Mutational analysis of a minibinder against hydroxyacylglutathione hydrolase

The target was hydroxyacylglutathione hydrolase from Pseudomonadota, with the sequence MIVEQIWTANNWRNFNYLVVCPETGEALAIDPLDHVKCLKKAQDNGWEITQILNTHEHGDHTGGNSAMMEATGAQLLAHENAKDRIPDIDVGLVAGDRIAVGRSVELEALDTPGHTMSHVCLLSHGETPALFCGDTLFNAGAGNCHNGGHPAELYETFATQLAKLPDQTRVYPGHDYWKNNLGNFR

The starting minibinder had the sequence GSSRSGRFKKTMKRMLEESREEVREKLKKAKEKMKKAGGDEELKKELEDFIEEAYYNEGLIEEMLKILSQ

Structure prediction before any mutation:
């Protein structure tokens, strides 16, 4: 599995992701707000974006959807309960759904309410699991759950699901939070 | 042992600690605004609700950090 983290350099410090099957070059784009950078990265590597996933309904995650779908014809996947907030969902996800990328990549959808009530994380299993967690843990401050979320649900998601993941799990968040406290980019 | 194992909890802890600091800074600012609210009862009510929620959220972050320290 190839994971390409795309730094948007926008004011909200978003990361976009391409998850790629190395055998086929088929790719899943996660929250591809910066469609230009996502498309260029795929072109430069000979990858084909066949699926788009939004972790949740906030505009800094969904804002590239129309341009991405127009350019690629990719299917749009999101939480099944986001259909009234994210236009043109092709596949509504529930907990435990499996998402195939090409021949050799499979991700599990986790139903991860808290930041928003229609939030999905993606989990790759194996010796080194990978978690694409959107904004589940890292919309910091009292009220970040106020845009459609609940702090008690965020705690429950963390305590019952995220904290139980293997310690070797790699975390791919929706934003770069390190700048605010360390002053450096990675 | 490889220094690569154990990065998940360390990453999660760092992110939660940053969230805690943001909540604390917002609490400090809200308390300062409360002192300056004067007779504006609507603002005072909004600040009181914010402060109460912020303490609750800080408590949840503390519990999450305790889970990662076990």
């Amino acid at each position: 599995m190839i994971v390409e983290q795309i730094w948007t350099a926008n004011n909200w410090r978003n990361f976009n992701y391409l998850v790629v099957c190395p055998e086929t070059g088929e790719a899943l784009a996660i929250d591809p707000l910066d469609h230009v950078k996502c498309l260029k990265k795929a072109q430069d590597n000979g990858w084909e974006i066949t699926q788009i996933l939004n972790t949740h309904e906030h505009g800094d995650h969904t804002g590239g959807n129309s341009a991405m779908m127009e350019a690629t014809g990719a299917q749009l996947l999101a939480h099944e309960n986001a259909k009234d907030r994210i236009p043109d969902i092709d596949v509504g996800l529930v907990a435990g759904d499996r998402i195939a990328v090409g021949r050799s990549v499979e991700l599990e959808a986790l139903d991860t309410p808290g930041h928003t009530m229609s939030h999905v994380c993606l989990l790759s299993h194996g010796e080194t699991p990978a978690l694409f967690c959107g904004d589940t843990l890292f919309n910091a401050g009292a009220g970040n759950c106020h845009n459609g979320g609940h702090p008690a649900e965020l705690y429950e998601t963390f305590a019952t699901q995220l904290a139980k993941l293997p310690d070797q799990t790699r975390v791919y968040p929706g934003h770069d939070y390190w700048k605010n406290n360390l002053g450096n980019f990675r | 042992g490889s220094s690569r194992s154990g990065r998940f909890k360390k990453t999660m802890k760092r992110m939660l600690e940053e969230s805690r600091e943001e909540v604390r800074e917002k609490l400090k600012k809200a308390k300062e605004k409360m002192k300056k609210a004067g007779g504006d009862e609507e603002l005072k009510k909004e600040l009181e609700d914010f402060i109460e929620e912020a303490y609750y959220n800080e408590g949840l972050i503390e519990e999450m950090l305790k889970i990662l320290s076990q």

All structures and binding outcomes described here were predicted computationally, and none was tested by experiment.

In the first mutant, changing binder arginine 14 to threonine and glutamate 53 to valine kept predicted binding steady. Thr14 gave up the arginine's contact with target Trp178, while Val53 only grazed target Cys145. The pose shifted, and neither original side chain appeared essential. The starting design remained the running best.

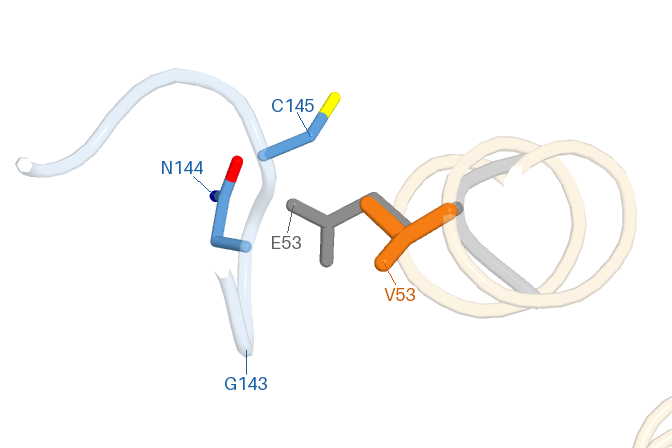
Glutamate 53 to valine near target Gly143, Asn144 and Cys145, with the old binder laid onto the new pose (old side chain gray, new one orange, target residues blue). The close-ups each come from a single predicted structure, whose polar contacts are dashed; the text follows the consensus of the predictions, so the two can differ.

Mutating methionine 15 to valine and methionine 64 to tyrosine probably left predicted affinity unchanged. In a shifted pose, Val15 on the first helix met target Val171 instead of Pro173 and Tyr177. Tyr64, on the second helix, lost target Leu154 but kept Tyr155 and Phe158, suggesting that this aromatic surface could accept a ring as well as a flexible chain. Neither mutation was retained.

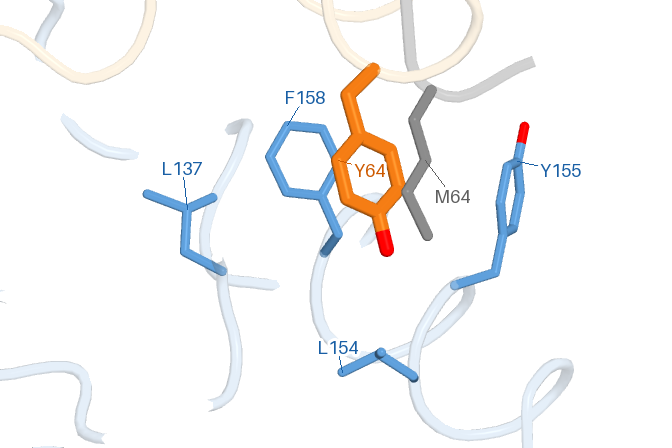
Methionine 64 to tyrosine beside target Leu154, Tyr155 and Phe158.

With phenylalanine 50 changed to methionine and leucine 68 to threonine, predicted binding was about the same as for the running best, which stayed in place. Position 50 lost target Ala142, and the smaller, polar Thr68 scarcely reached target Phe158. Both contacts therefore seemed peripheral.

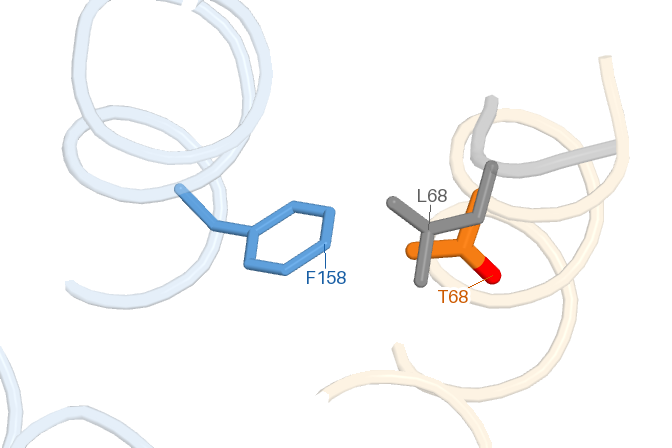
Leucine 68 to threonine beside target Phe158.

The single mutation of phenylalanine 8 to leucine raised predicted binding and gave a new running best. At the start of the first helix, Phe8 had lain among target Leu131, Leu162, Leu165, Asp167, Thr169 and Val171. Leu8 touched only Leu165 and Asp167, preserving the backbone hydrogen bond to the latter. Since contacts were lost, the gain may have reflected an easier fit for a smaller, flexible hydrophobic side chain.

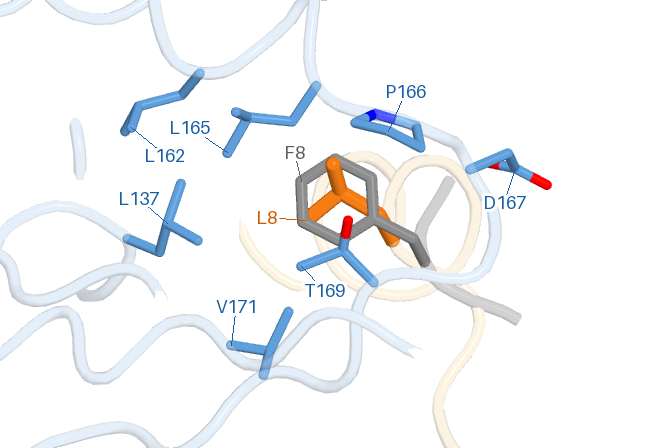
Phenylalanine 8 to leucine among target Leu162, Leu165, Asp167 and Val171.

Changing asparagine 57 to serine had no evident effect on predicted affinity and was not carried forward. Both small polar residues made only glancing contact with target Ala142 and Pro151, the serine also brushing Gly141. Binder Tyr56 gained contact with Pro151, without apparent benefit.

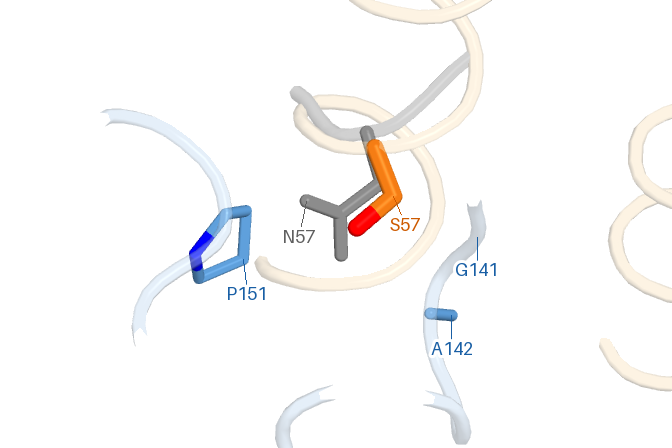
Asparagine 57 to serine near target Gly141, Ala142 and Pro151.

With leucine 8 changed to tryptophan and leucine 60 to phenylalanine, predicted binding was far weaker than for the running best. Trp8 reached target Leu137, Leu162 and Val171, while Phe60 left target Pro151 for Gly141, Ala142 and Leu154. The pose shifted, separating binder Leu16 from target Phe158 and binder Met64 from target Tyr155. Either larger ring could have displaced the helices.

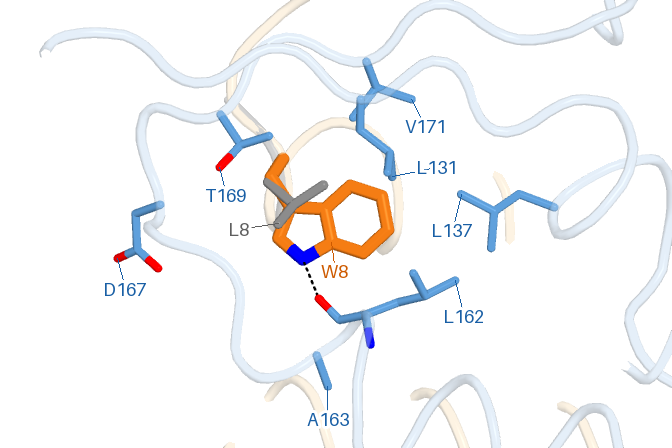
Leucine 8 to tryptophan among target Leu137, Leu162, Asp167 and Val171.

Mutating arginine 14 to serine and valine 23 to asparagine lowered predicted binding. Arg14 had only brushed target Trp178, Val23 had no stable partner, and neither replacement found one. The binder adopted a different pose, which these contacts did not explain.

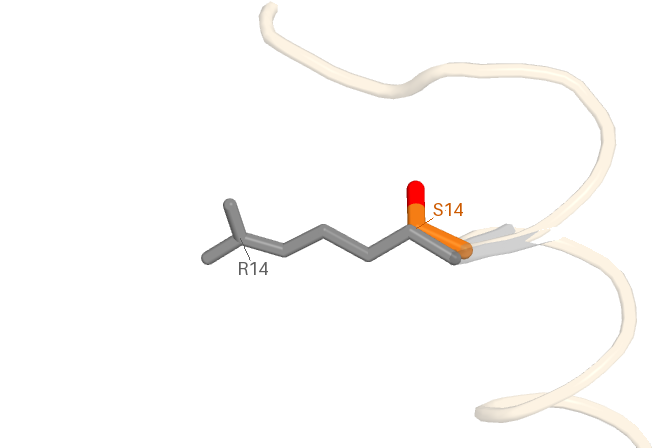
Arginine 14 to serine, with the old binder laid onto the new pose and no target residue close enough to be drawn.

Changing methionine 12 to phenylalanine and alanine 54 to serine brought a predicted gain in affinity, and this mutant became the running best. Phe12 kept the methionine's contacts with target Leu137, Phe158 and Leu162, and exchanged Ala163 for Leu131 and Val171. As the pose shifted, binder Ser19 formed a hydrogen bond to the backbone of target Leu137. Position 54 made no lasting contact, so better filling of the hydrophobic pocket by the ring was the likelier cause, although it was not tested alone.

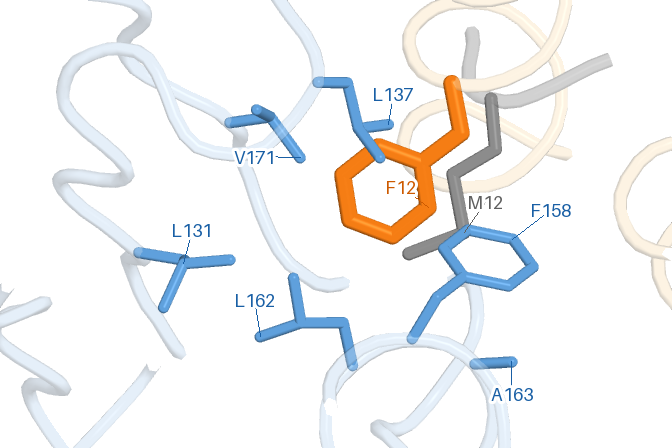
Methionine 12 to phenylalanine among target Leu131, Leu137, Phe158, Leu162 and Val171.

With arginine 7 changed to glutamate and glutamate 63 to aspartate, predicted binding roughly matched that of the running best. Glu7, in the N-terminal loop, removed a positive charge near target Arg170 and kept the backbone hydrogen bond to target Asp167. Asp63 still lay against target Tyr155. Hydrogen bonds from binder Gly6 and Asn57 were lost, perhaps offsetting any relief of repulsion, and the pair was dropped.

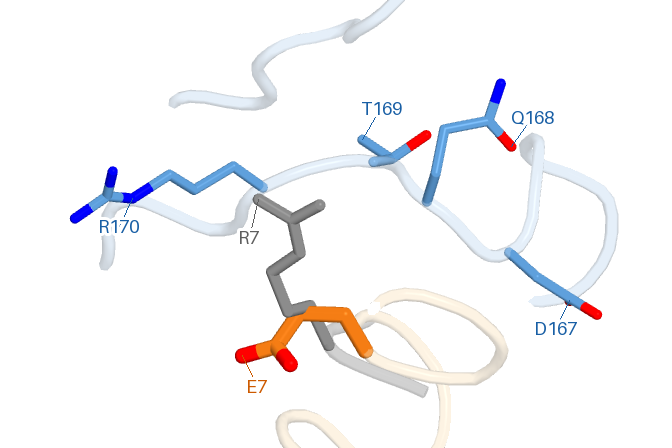
Arginine 7 to glutamate near target Asp167 and Arg170.

Mutating lysine 9 to arginine and isoleucine 61 to glutamate reduced predicted binding. Arg9 kept its positive charge but lacked the backbone hydrogen bond that Lys9 had made to target Asp167. Ile61 had no stable partner, whereas Glu61 brought a carboxylate against target Ala140, which offered no compensating charge. Binder Leu16 also lost target Leu137 and Phe158. Either mutation could have loosened the interface.

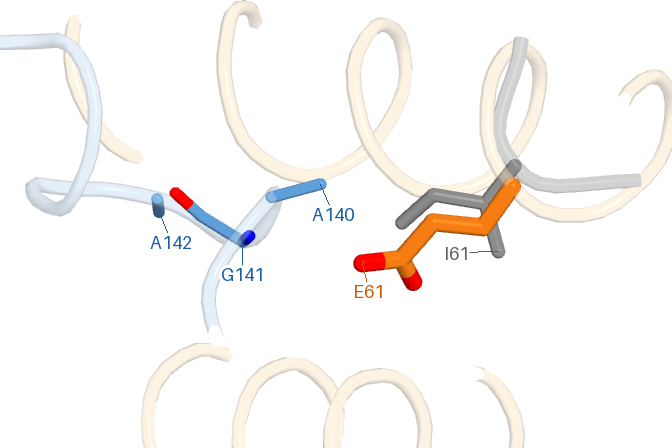
Isoleucine 61 to glutamate beside target Ala140, Gly141 and Ala142.

Changing lysine 9 to glutamate and arginine 14 to methionine caused a large predicted loss of affinity. In a shifted pose, Glu9 left target Asp167 for Arg170 and a hydrogen bond with Tyr172, and binder Leu8 lost target Leu165. Position 14 was out of contact before and after. Repulsion from Asp167 may have contributed, although the arginine mutant had lost the same attachment without a charge reversal.

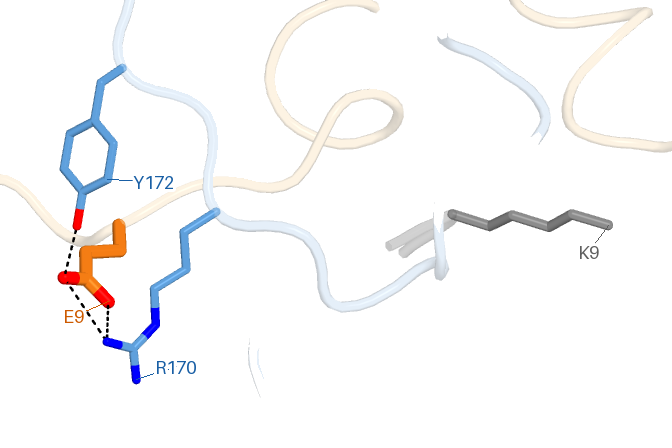
Lysine 9 to glutamate near target Arg170 and Tyr172, with the old binder laid onto the new pose.

With glycine 6 changed to proline and leucine 8 to glutamate, predicted binding was far weaker, and the binder could not be placed reliably. Gly6 had made a backbone hydrogen bond to target Asp167, and Leu8 had nestled against target Leu165, Thr169 and Val171. Proline restricts the backbone and lacks an amide hydrogen, while glutamate is costly to bury, so either could have disrupted this region.

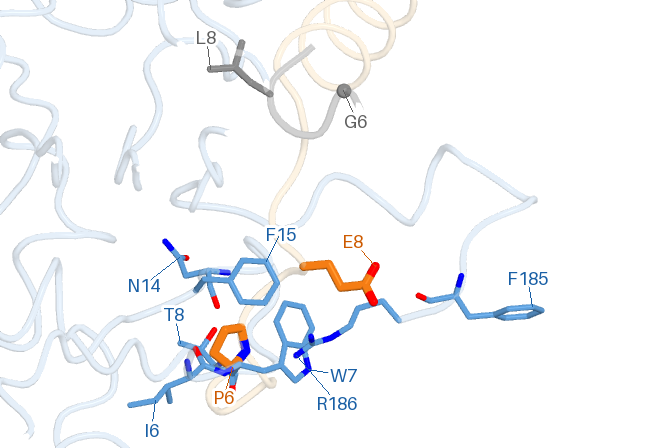
Leucine 8 to glutamate and glycine 6 to proline, laid onto the earlier design's pose, with target Trp7, Asn14, Phe15 and Phe185.

Mutating leucine 8 to tyrosine and threonine 11 to asparagine sharply lowered predicted binding. Tyr8 abandoned the leucine's site and its backbone bond to target Asp167, lying instead against Gln168 and hydrogen bonding to Arg170. Asn11 lost target Val171, and binder Phe12 lost target Leu131 as the pose shifted. This again suggested that large rings fitted poorly at position 8, though Asn11 may have shared responsibility.

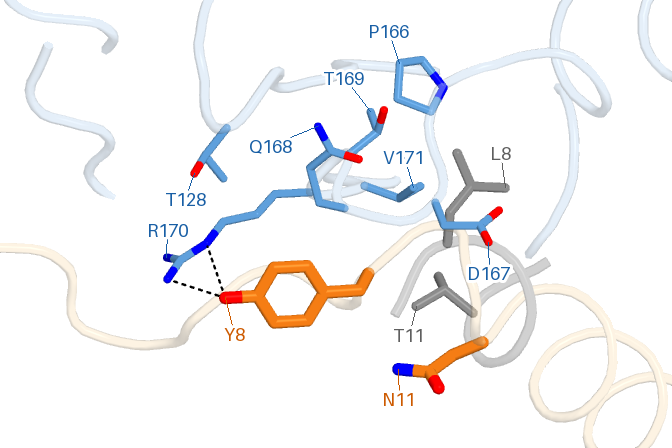
Leucine 8 to tyrosine and threonine 11 to asparagine near target Asp167, Gln168, Arg170 and Val171.

Changing serine 2 to proline and arginine 14 to valine increased predicted affinity, giving a new running best. Neither original residue had a stable partner. Pro2 now rested against target Trp7 and Asp176, and Val14 against target Tyr177 and Trp178, each placing a compact nonpolar group beside an aromatic ring. Binder Ser3 and Arg4 also gained hydrogen bonds to target Gln5. The loop's closer engagement and the valine contact were both plausible causes.

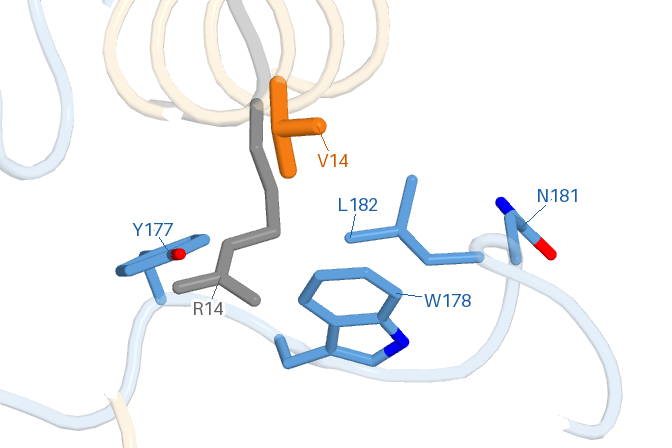
Arginine 14 to valine beside target Tyr177 and Trp178.

With arginine 4 changed to leucine and glutamate 22 to tryptophan, predicted binding fell far below that of the running best. Arg4 had formed a salt bridge with target Asp176 and lain against Phe15, Tyr177 and Trp178, whereas Leu4 merely grazed target Val171. Position 22 moved from target Ala142 to His146. The pose shifted and binder Pro2, Ser3 and Ser5 lost contacts, suggesting that the arginine had secured the loop, although the bulky tryptophan could also have interfered.

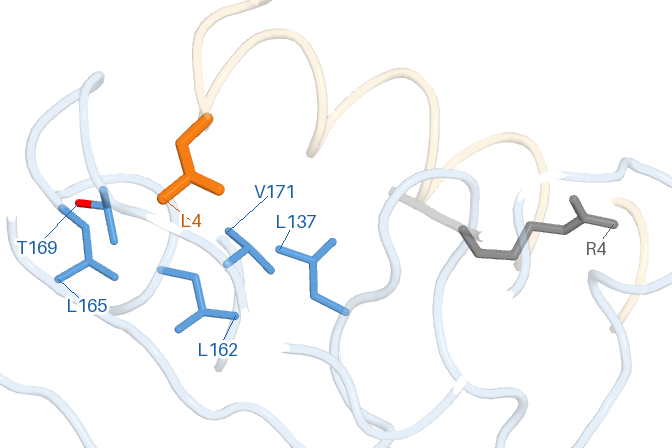
Arginine 4 to leucine near target Leu137, Leu165 and Val171, with the old binder laid onto the new pose.

Mutating arginine 7 to tyrosine and glutamate 53 to isoleucine greatly weakened predicted binding. Tyr7 settled against target Gln168, which the arginine had only brushed, and Ile53 preserved the contact with target Cys145. These modest local changes did not explain so large a decline, but binder Lys9 lost its bond to target Asp167 and binder Leu16 lost target Leu137.

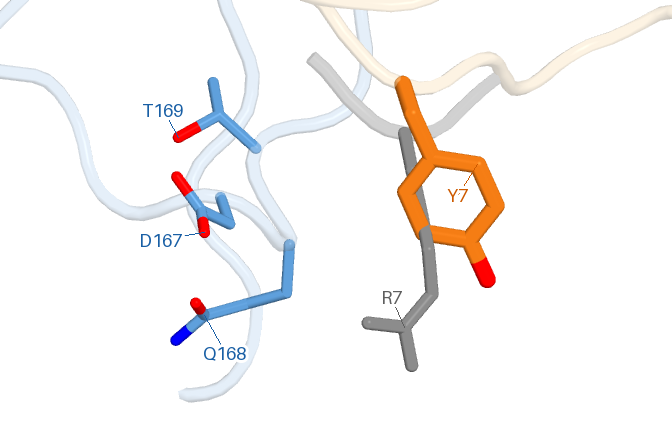
Arginine 7 to tyrosine beside target Asp167, Gln168 and Thr169.

Changing glycine 6 to glutamine and glutamate 18 to tyrosine left predicted affinity about level, and neither was kept. Gln6 lost the glycine's backbone hydrogen bond to target Val171, and contacts of binder Pro2, Ser3 and Arg4 also lapsed. Tyr18 traded target Leu182 for the rings of Phe138 and Tyr177, so gains along the helix may have balanced losses in the loop.

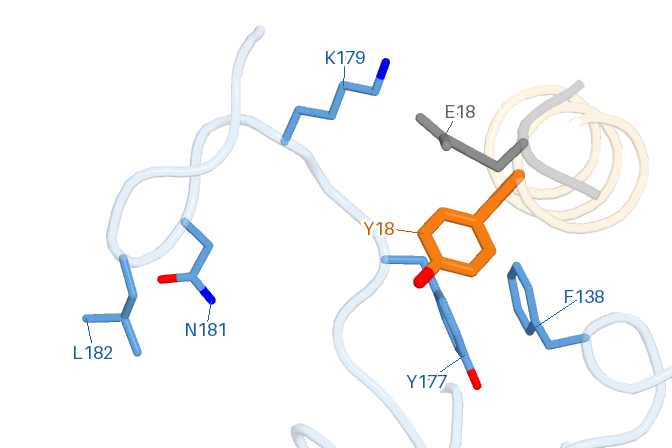
Glutamate 18 to tyrosine near target Phe138, Tyr177 and Leu182.

With serine 3 changed to arginine and isoleucine 61 to tryptophan, predicted binding was far weaker than for the running best. Arg3 lost the serine's hydrogen bond to target Gln5. Trp61 extended the isoleucine's contact with target Ala140, adding Gly141 and a hydrogen bond to the Ala140 backbone. However, binder Glu22 and Val23 lost target Ala142, and binder Asn57 lost its bond to target Gly141. The ring may have crowded this loop, though the effect of Arg3 could not be separated.

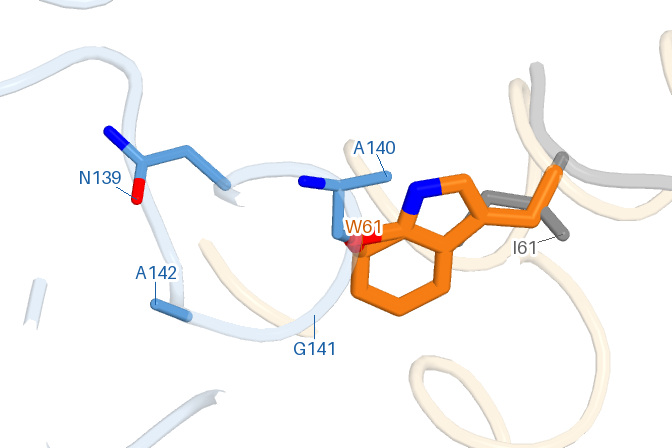
Isoleucine 61 to tryptophan beside target Asn139, Ala140, Gly141 and Ala142.

The best design overall carried serine 2 to proline, phenylalanine 8 to leucine, methionine 12 to phenylalanine, arginine 14 to valine and alanine 54 to serine. It had a confidently modelled interface and was predicted to bind far better than the starting design.

Its sequence was GPSRSGRLKKTFKVMLEESREEVREKLKKAKEKMKKAGGDEELKKELEDFIEESYYNEGLIEEMLKILSQ

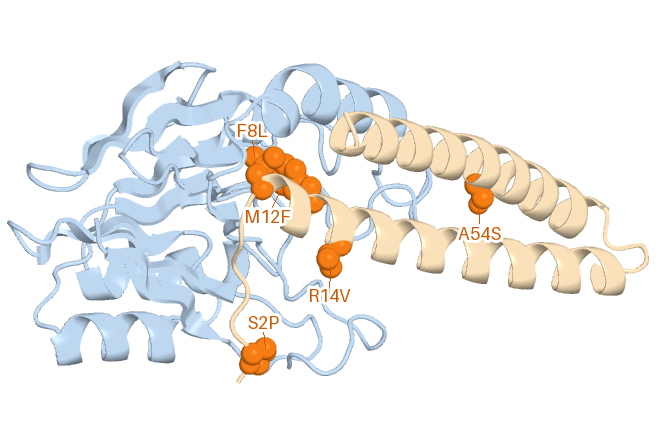
The final complex, with the target pale blue, the binder pale orange and the side chains that differ from the start as orange spheres.

The predictions favored a hydrophobic core on the binder's first helix. Position 8 suited a medium aliphatic side chain against target Leu165 and Val171, the only improvement traced to a single mutation. Phenylalanine at 12, supported by Met15 and Leu16, covered the target surface formed by Leu137, Phe158 and Leu162, while valine at 14 met target Tyr177 and Trp178. On the second helix, binder Leu60, Met64 and Ile67 supplied nonpolar contact with the patch around target Tyr155 and Phe158.

Around this core, the predictions favored backbone hydrogen bonds from binder Leu8 and Lys9 to target Asp167, and an N-terminal loop with proline at 2 against target Trp7, serine at 3 bonded to target Gln5, and arginine at 4 paired with target Asp176. They argued against tryptophan, tyrosine or glutamate at 8, replacing Lys9 or Arg4, and charge or bulk at 61, although each warning came from double mutants. New contacts tended not to help when they came at the expense of those that seated the helices.